Designing a minibinder against a Bacteriovorax glutamine amidotransferase domain-containing protein

The target sequence: MLDKILIIDFEDSFTYNIANVLYAHETSVQVLGHREFFSSLYFDELMKSSQKRALILGPGPGHPDEYIHYQEKIKLLMDKKNLFVMGICLGHQLMGKIAGRRVDYSRHQVHGQSELIEFKGRKIPVQRYNSLSVWEKEKEVDIQEFPRGVSYQFHPESIGTADNDIFFKDLLVFLE

The starting binder, 71 residues long: RKKRHKITIEGSLESAVNFLRFFGFDVDLEEAKDVLEDAPDNEKEVKAKDKDGEERAKIKKLNGRYLAIIE

Co-folded model of the target and the binder:
Amino acid sequence: MLDKILIIDFEDSFTYNIANVLYAHETSVQVLGHREFFSSLYFDELMKSSQKRALILGPGPGHPDEYIHYQEKIKLLMDKKNLFVMGICLGHQLMGKIAGRRVDYSRHQVHGQSELIEFKGRKIPVQRYNSLSVWEKEKEVDIQEFPRGVSYQFHPESIGTADNDIFFKDLLVFLE
Amino acid sequence: RKKRHKITIEGSLESAVNFLRFFGFDVDLEEAKDVLEDAPDNEKEVKAKDKDGEERAKIKKLNGRYLAIIE
Repeated sequence: MLDKILIIDFEDSFTYNIANVLYAHETSVQVLGHREFFSSLYFDELMKSSQKRALILGPGPGHPDEYIHYQEKIKLLMDKKNLFVMGICLGHQLMGKIAGRRVDYSRHQVHGQSELIEFKGRKIPVQRYNSLSVWEKEKEVDIQEFPRGVSYQFHPESIGTADNDIFFKDLLVFLE
Repeated sequence: RKKRHKITIEGSLESAVNFLRFFGFDVDLEEAKDVLEDAPDNEKEVKAKDKDGEERAKIKKLNGRYLAIIE
């Protein structure tokens, strides 16, 4: 029933780009709508599983507070030992709120612009589509690291993001 | 040998068709409706060809929803 990589679609077509990047790495992916995943059988099946899997909380429209009713389930998923959890854009903001960080308007709201981001000692052009940011005091947090997870405010799956593979490497290594 | 990996999406028929079209498969929503909407679960499939003519995708009805598969 569940594949090794699950992508949760919050009603955003960029979800398909995530699937495409991972498919290019010769791995199976399963895309599930957020209502179907969180409301039933799929969530329970994942929580019972002892197999290594990855879960991607995908991009979506609106404010993460519209989805905060999933907070306790996401917290359980983030604490699950055999599960790597990745957040992208909306998913990043949800994971930030669960970690106790603030989500508020970005200093400079960006819709479809490329920016340089520092990641693992490199400067990499990435695509951004966000009007909201995760904040730590007065600093915007574009990358969040967790014991078995990571999240990005930008879109590592976008054609406009250079070197996509580096952003998915830890997920793929975890599944090995 | 057959591919070992796939992309799947589960949702409405419209979202299944849009998903396959996003990946470049030749599929039409109204034709898919004609085949699948009144069919029982697991009874019929709509198969789709990529731009090279390879039949690498399908849509089927499952549990009152639609499953699109690219192999």

At the site, the binder's first strand pairs with a target strand through backbone hydrogen bonds to V29 and V31. Beside it, binder side chains rest on a target helix that presents Y16, A19, N20 and Y23, while others reach the target's E26, T27, E36 and Y42.

Nothing here is measured in a lab: both the structures and the effect of each change are computed. Each step alters the baseline, meaning the best design so far, and is compared with it.

Step 1. F22, on the binder's first helix, lies against target Y16. Is the F22Y variant likely to gain or lose affinity? Prediction: likely neither; affinity probably holds. The variant has no reliable modelled pose, so we cannot tell what the added hydroxyl touches. Keeping the aromatic ring may explain the tolerance. The baseline retains F22.

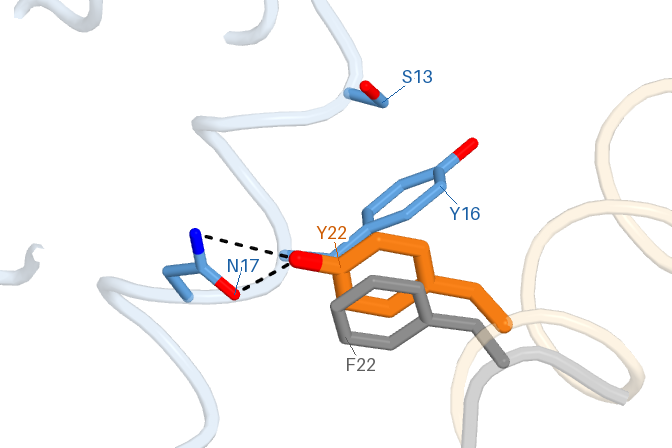
F22Y is shown with the old side chain in gray, the new one in orange and target S13, Y16 and N17 in blue. In every panel, a dashed line is a polar contact in that particular model; only those that persist from model to model count as bonds in the text.

Step 2. Binder F19 contacts target Y16, R56 hydrogen-bonds to target Y23, and R65 forms a salt bridge with target E36. Should F19M, R56W and R65H go into the affinity-maturation round? Prediction: no; together they seem to undermine binding. The new contacts are uncertain. Histidine is shorter than arginine and mostly uncharged, so the salt bridge may suffer, but any of these changes could be responsible.

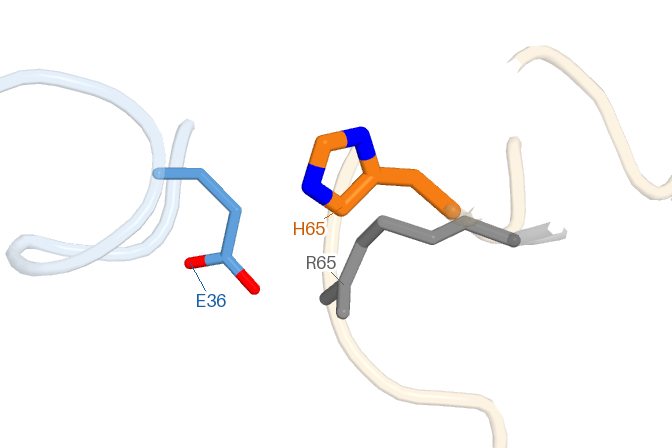
R65H is shown beside target E36.

Step 3. Binder K6 makes backbone hydrogen bonds with target S28 and V29, I9 sits against target Y16 and V31, and R65 pairs with target E36. Does combining K6N, I9Y and R65Y weaken binding? Prediction: yes, it does, and the baseline stands. With no dependable pose and the changes made together, we cannot say what each contributes.

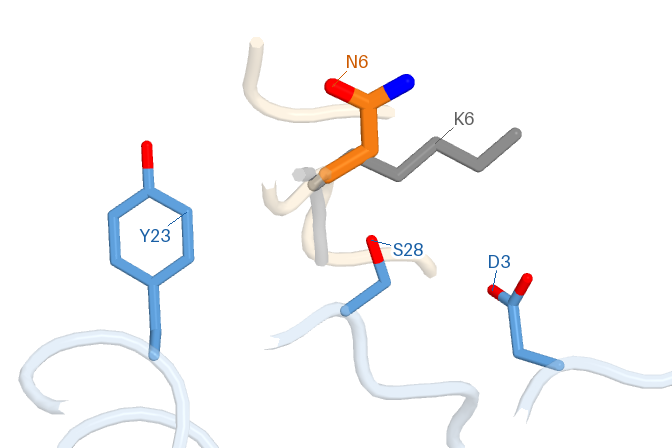
K6N is laid onto the earlier design's pose, near target D3, Y23 and S28.

Step 4. Binder H5, in a loop, touches target Y23, E26 and T27. On the first strand, E10 bonds to the target's V31 backbone and Y42, while helical F22 meets target Y16. Is a variant with H5D, E10D and F22I likely to gain or lose affinity? Prediction: likely to lose it, so the set is dropped. Its placement is unresolved, though an acid near target E26 and the loss of a ring beside Y16 are both plausible costs.

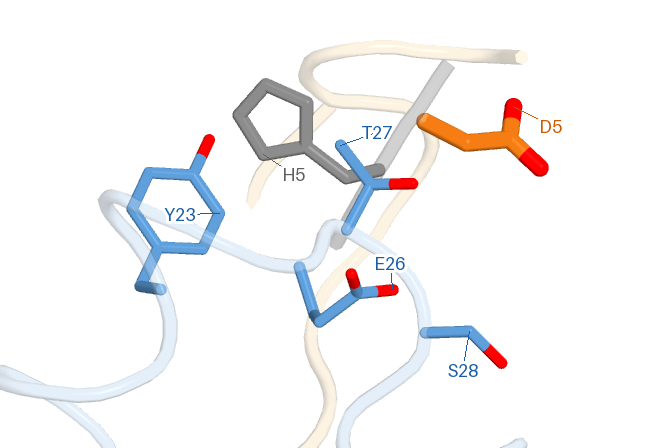
H5D is shown with target Y23, E26, T27 and S28.

Step 5. Binder I7 nestles against target A19 and Y23, F23 against target Y16 and N20, and R65 against target E36. Should I7V, F23D and R65E be carried forward? Prediction: no; they seem to impair binding. Lacking a trustworthy pose, we have only chemistry to go on: I7V and F23D remove nonpolar surface, and R65E could turn attraction into repulsion.

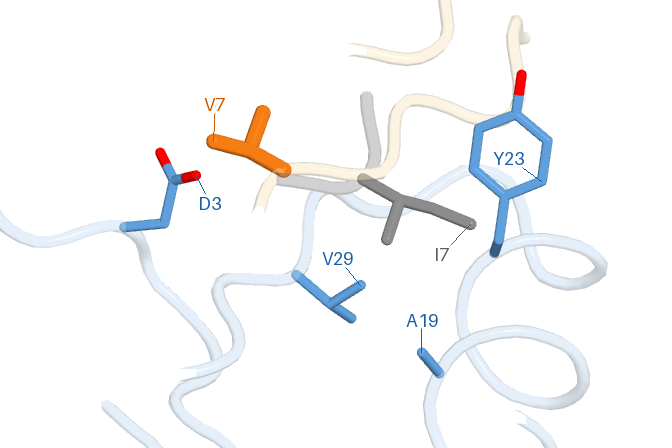
I7V is laid onto the earlier design's pose, among target D3, A19, Y23 and V29.

Step 6. Binder I7 and F23 lean on the target helix, and T8 pairs its backbone with target V29 and V31. Do I7M, T8V and F23M weaken binding? Prediction: yes, they do, and none is kept. The new contacts cannot be assigned. Flexible methionines may fit the helix less well than a branched chain and a ring, although T8V could also matter.

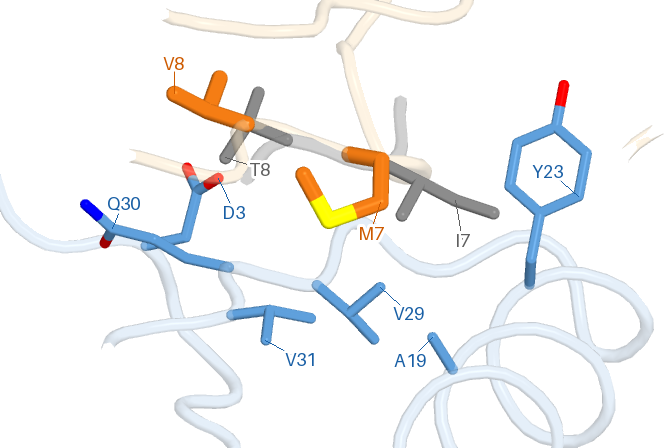
I7M and T8V are laid onto the earlier design's pose, near target A19, Y23, V29, Q30 and V31.

Step 7. Binder K6 bonds through its backbone to target S28 and V29, F19 touches target Y16, and loop residue E43 has no lasting target contact. Are K6I, F19Y and E43G likely to raise or lower affinity? Prediction: likely to lower it, leaving the starting design as the baseline. The pose is too uncertain for contacts to explain the loss.

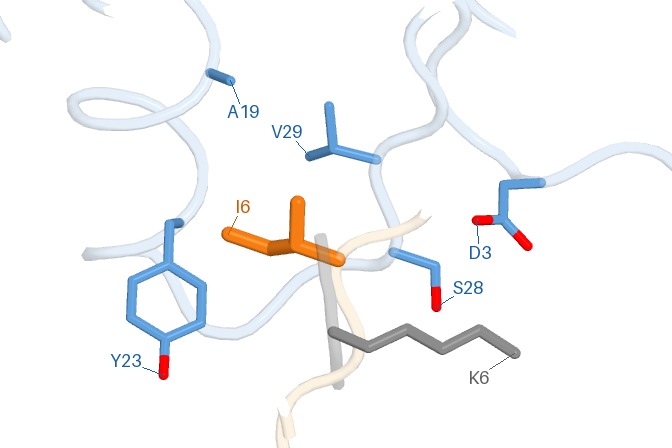
K6I is shown with target D3, A19, Y23, S28 and V29.

Step 8. Binder H5 rests on target Y23, E26 and T27. On the first helix, S15 only grazes target Y16, while F22 lies against it. Should H5P, S15R and F22Y go into the maturation round? Prediction: yes; they seem to boost binding, and all three enter the baseline. P5 keeps the histidine's partners, R15 forms a salt bridge with target D9, and Y22 contacts target Y16 and N17, hydrogen-bonding to the latter. These new polar contacts plausibly help, and proline may stiffen the loop. Since F22Y alone looks neutral in step 1, the gain probably needs at least one of its companions.

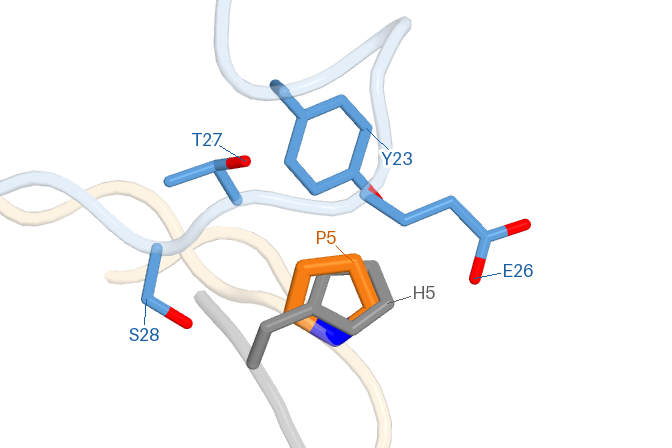
H5P is shown beside target Y23, E26, T27 and S28.

Step 9. In this baseline, I7 on the binder's first strand fits against target A19, Y23 and V29. Does I7Y weaken binding? Prediction: yes, severely, so I7 stays. No reliable pose emerges. The likely reason is that the space between the target's helix and strand cannot take a bulky ring with a polar tip.

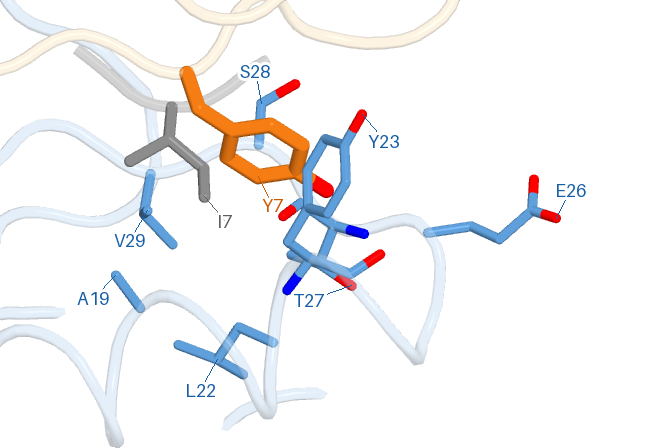
I7Y is laid onto the earlier design's pose, with target residues including A19, L22, Y23 and V29.

Step 10. Further along that strand, binder I9 touches target Y16 and V31. Is the I9Y variant likely to gain or lose affinity? Prediction: likely to gain a great deal, and it becomes the baseline. Y9 keeps both partners and also reaches target D9. Binder E10 adds a backbone bond to target G33 and settles against Y42, and binder R15 meets target E11. Meanwhile, P5 and R56 lose their contacts with target Y23, and F23 leaves target Y16. The ring probably fills room that isoleucine leaves empty. The same change belongs to the losing set in step 3, which suggests that its companions or the earlier baseline mask its value there.

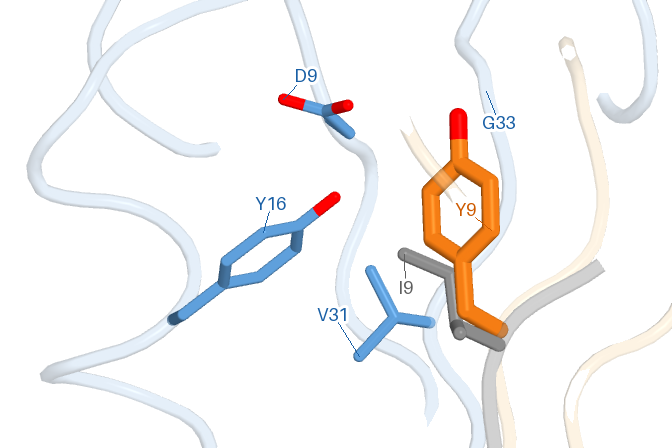
I9Y is shown with target D9, Y16, V31 and G33.

Step 11. Binder K6, just before the first strand, now pairs its backbone with target V29. Should K6T go into the maturation round? Prediction: optional; binding seems unaffected. T6 keeps that bond and adds a backbone hydrogen bond to target S28. Main-chain contacts need no particular side chain, which may explain the tolerance. The baseline keeps K6.

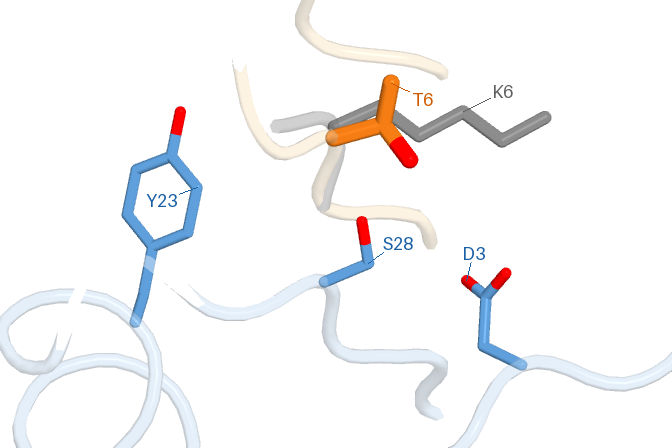
K6T is shown near target D3, Y23 and S28.

Step 12. Binder E10 pairs with the backbone of target V31 and G33 and hydrogen-bonds to Y42. Binder Y22 contacts target Y16, N17 and N20, and F23 touches target A19 and N20. Do E10D, Y22E and F23N weaken binding? Prediction: yes, sharply, and they are discarded. D10 keeps the V31 and Y42 bonds and touches target L32, but loses G33. E22 merely brushes target S13, and N23 shifts to target Y16. Although P5 regains target Y23, Y9 loses target Y16, and R15 loses hydrogen bonds to target D12 and Y16. Stripping rings from the binder's helix probably loosens the whole patch, though E10D may share the blame.

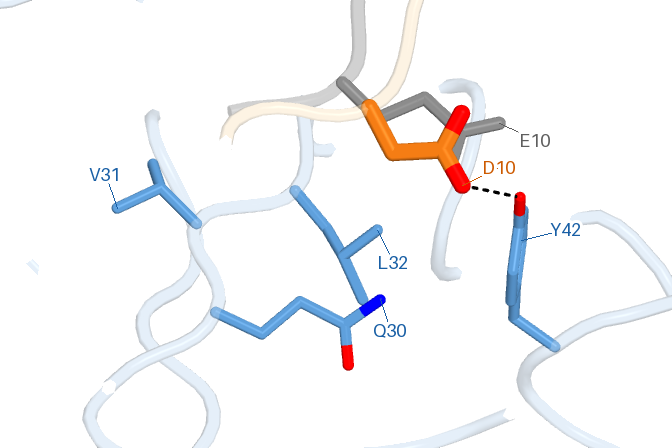
E10D is shown with target Q30, V31, L32 and Y42.

Step 13. Binder T8 pairs with target V29 and V31, E10 engages target V31, G33 and Y42, and loop residue S12 skims target E36. Are T8S, E10I and S12P likely to raise or lower affinity? Prediction: likely to raise it, and all three join the baseline. S8 and I10 preserve the backbone bonds. I10 gives up the hydrogen bond to Y42 but lies against both Y42 and E36, while P12 still hardly reaches E36. Elsewhere, P5 regains target Y23 and K6 forms a salt bridge with target D3. Trading an acid near E36 for a nonpolar, strand-favoring residue may help, as may a stiffer loop, but no change is isolated.

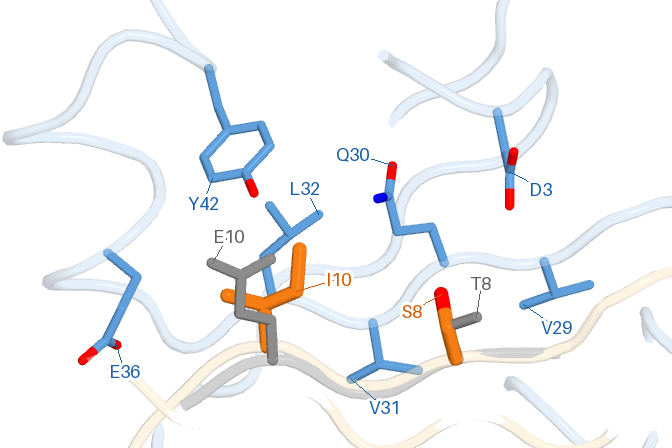
E10I and T8S are shown with target residues including V29, V31, E36 and Y42.

Step 14. Binder D28 lies in a loop and makes no persistent contact with the target. Should D28S be carried forward? Prediction: optional; binding looks much the same. The serine finds no steady partner either, which probably explains the result. The salt bridge from binder K6 to target D3 disappears, suggesting that it contributes little. The baseline keeps D28.

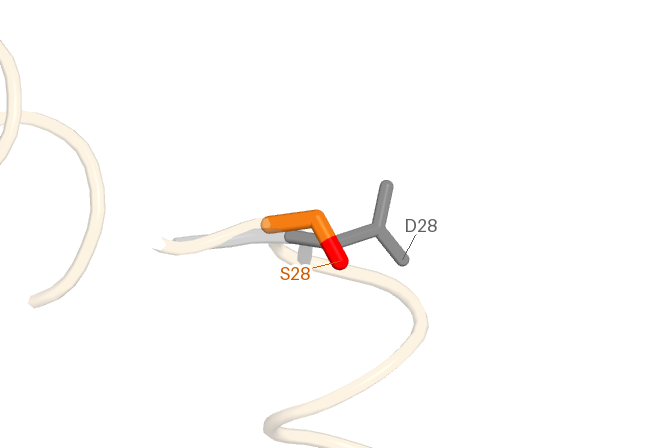
D28S is shown with no target residue close enough to draw.

Step 15. Binder P5 touches target Y23, E26 and T27. Y9 hydrogen-bonds to target D9 and rests on Y16 and V31, while binder R15 bridges to target D9 and contacts E11, D12 and Y16. Do P5L, Y9R and R15D weaken binding? Prediction: yes, greatly, so the baseline holds. L5 keeps its neighbors but lacks proline's backbone bond to Y23. R9 forms a salt bridge with D9 and still touches Y16 and V31, but D15 loses the arginine's network and sits near the like charge of target E36. Despite some new contacts elsewhere, binder I7, I10 and Y22 lose contacts with target A19, G33 and N17, respectively. Charge reversal against an acidic surface is a plausible cause, though it is not tested alone.

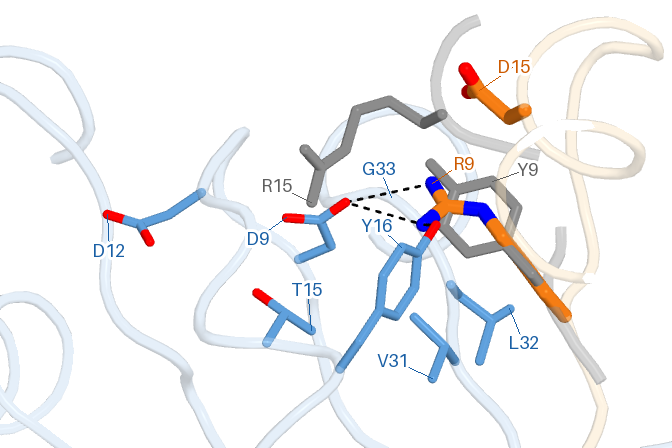
Y9R and R15D are shown with target residues including D9, D12, Y16 and V31.

Step 16. Binder I7 sits against target A19, Y23 and V29. I10 pairs with the target strand and touches E36 and Y42, and binder F19 meets target Y16. Is a variant with I7R, I10L and F19Y likely to gain or lose affinity? Prediction: likely to lose a great deal, and it is set aside. Its pose is uncertain. Forcing a long, charged side chain into the space that seems to reject tyrosine could be costly, but the other changes may contribute.

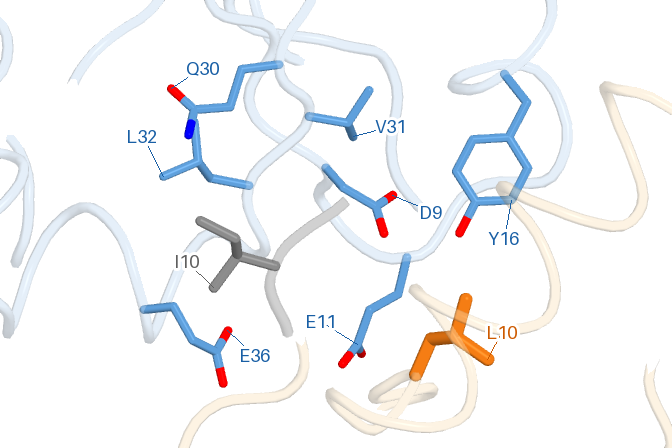
I10L is laid onto the earlier design's pose, with target residues including Q30, V31, L32 and E36.

The best design overall is the one from step 13, carrying H5P, T8S, I9Y, E10I, S12P, S15R and F22Y. It is predicted to bind far better than the start, and its interface is modelled with confidence.

Its sequence: RKKRPKISYIGPLERAVNFLRYFGFDVDLEEAKDVLEDAPDNEKEVKAKDKDGEERAKIKKLNGRYLAIIE

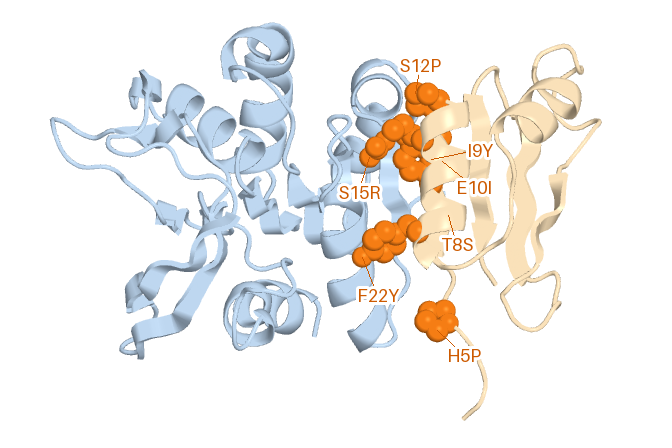
The final complex shows the target in pale blue and the binder in pale orange, with side chains that differ from the start as orange spheres.

What, then, does this target want from a binder? The predictions favor a strand whose backbone, at positions 6, 8 and 10, pairs with target V29, V31 and G33. Along it, they favor a compact isoleucine at 7 and a tyrosine at 9 that spans target D9, Y16 and V31. These are the firmest lessons, because single changes show the same isoleucine-to-tyrosine swap having large and opposite predicted effects.

On the weaker evidence of combined changes, they favor proline at 5, isoleucine at 10 against target E36 and Y42, and arginine at 15 facing the target's acidic D9, E11 and D12. They also favor aromatic rings at 19, 22 and 23 over target Y16, N17 and N20, and keeping R65 beside target E36. Binder positions 6 and 28 tolerate threonine and serine, respectively. The predictions argue against bulk at 7 and, less directly, against stripping the helix of its rings or adding acidic side chains at this already acidic site.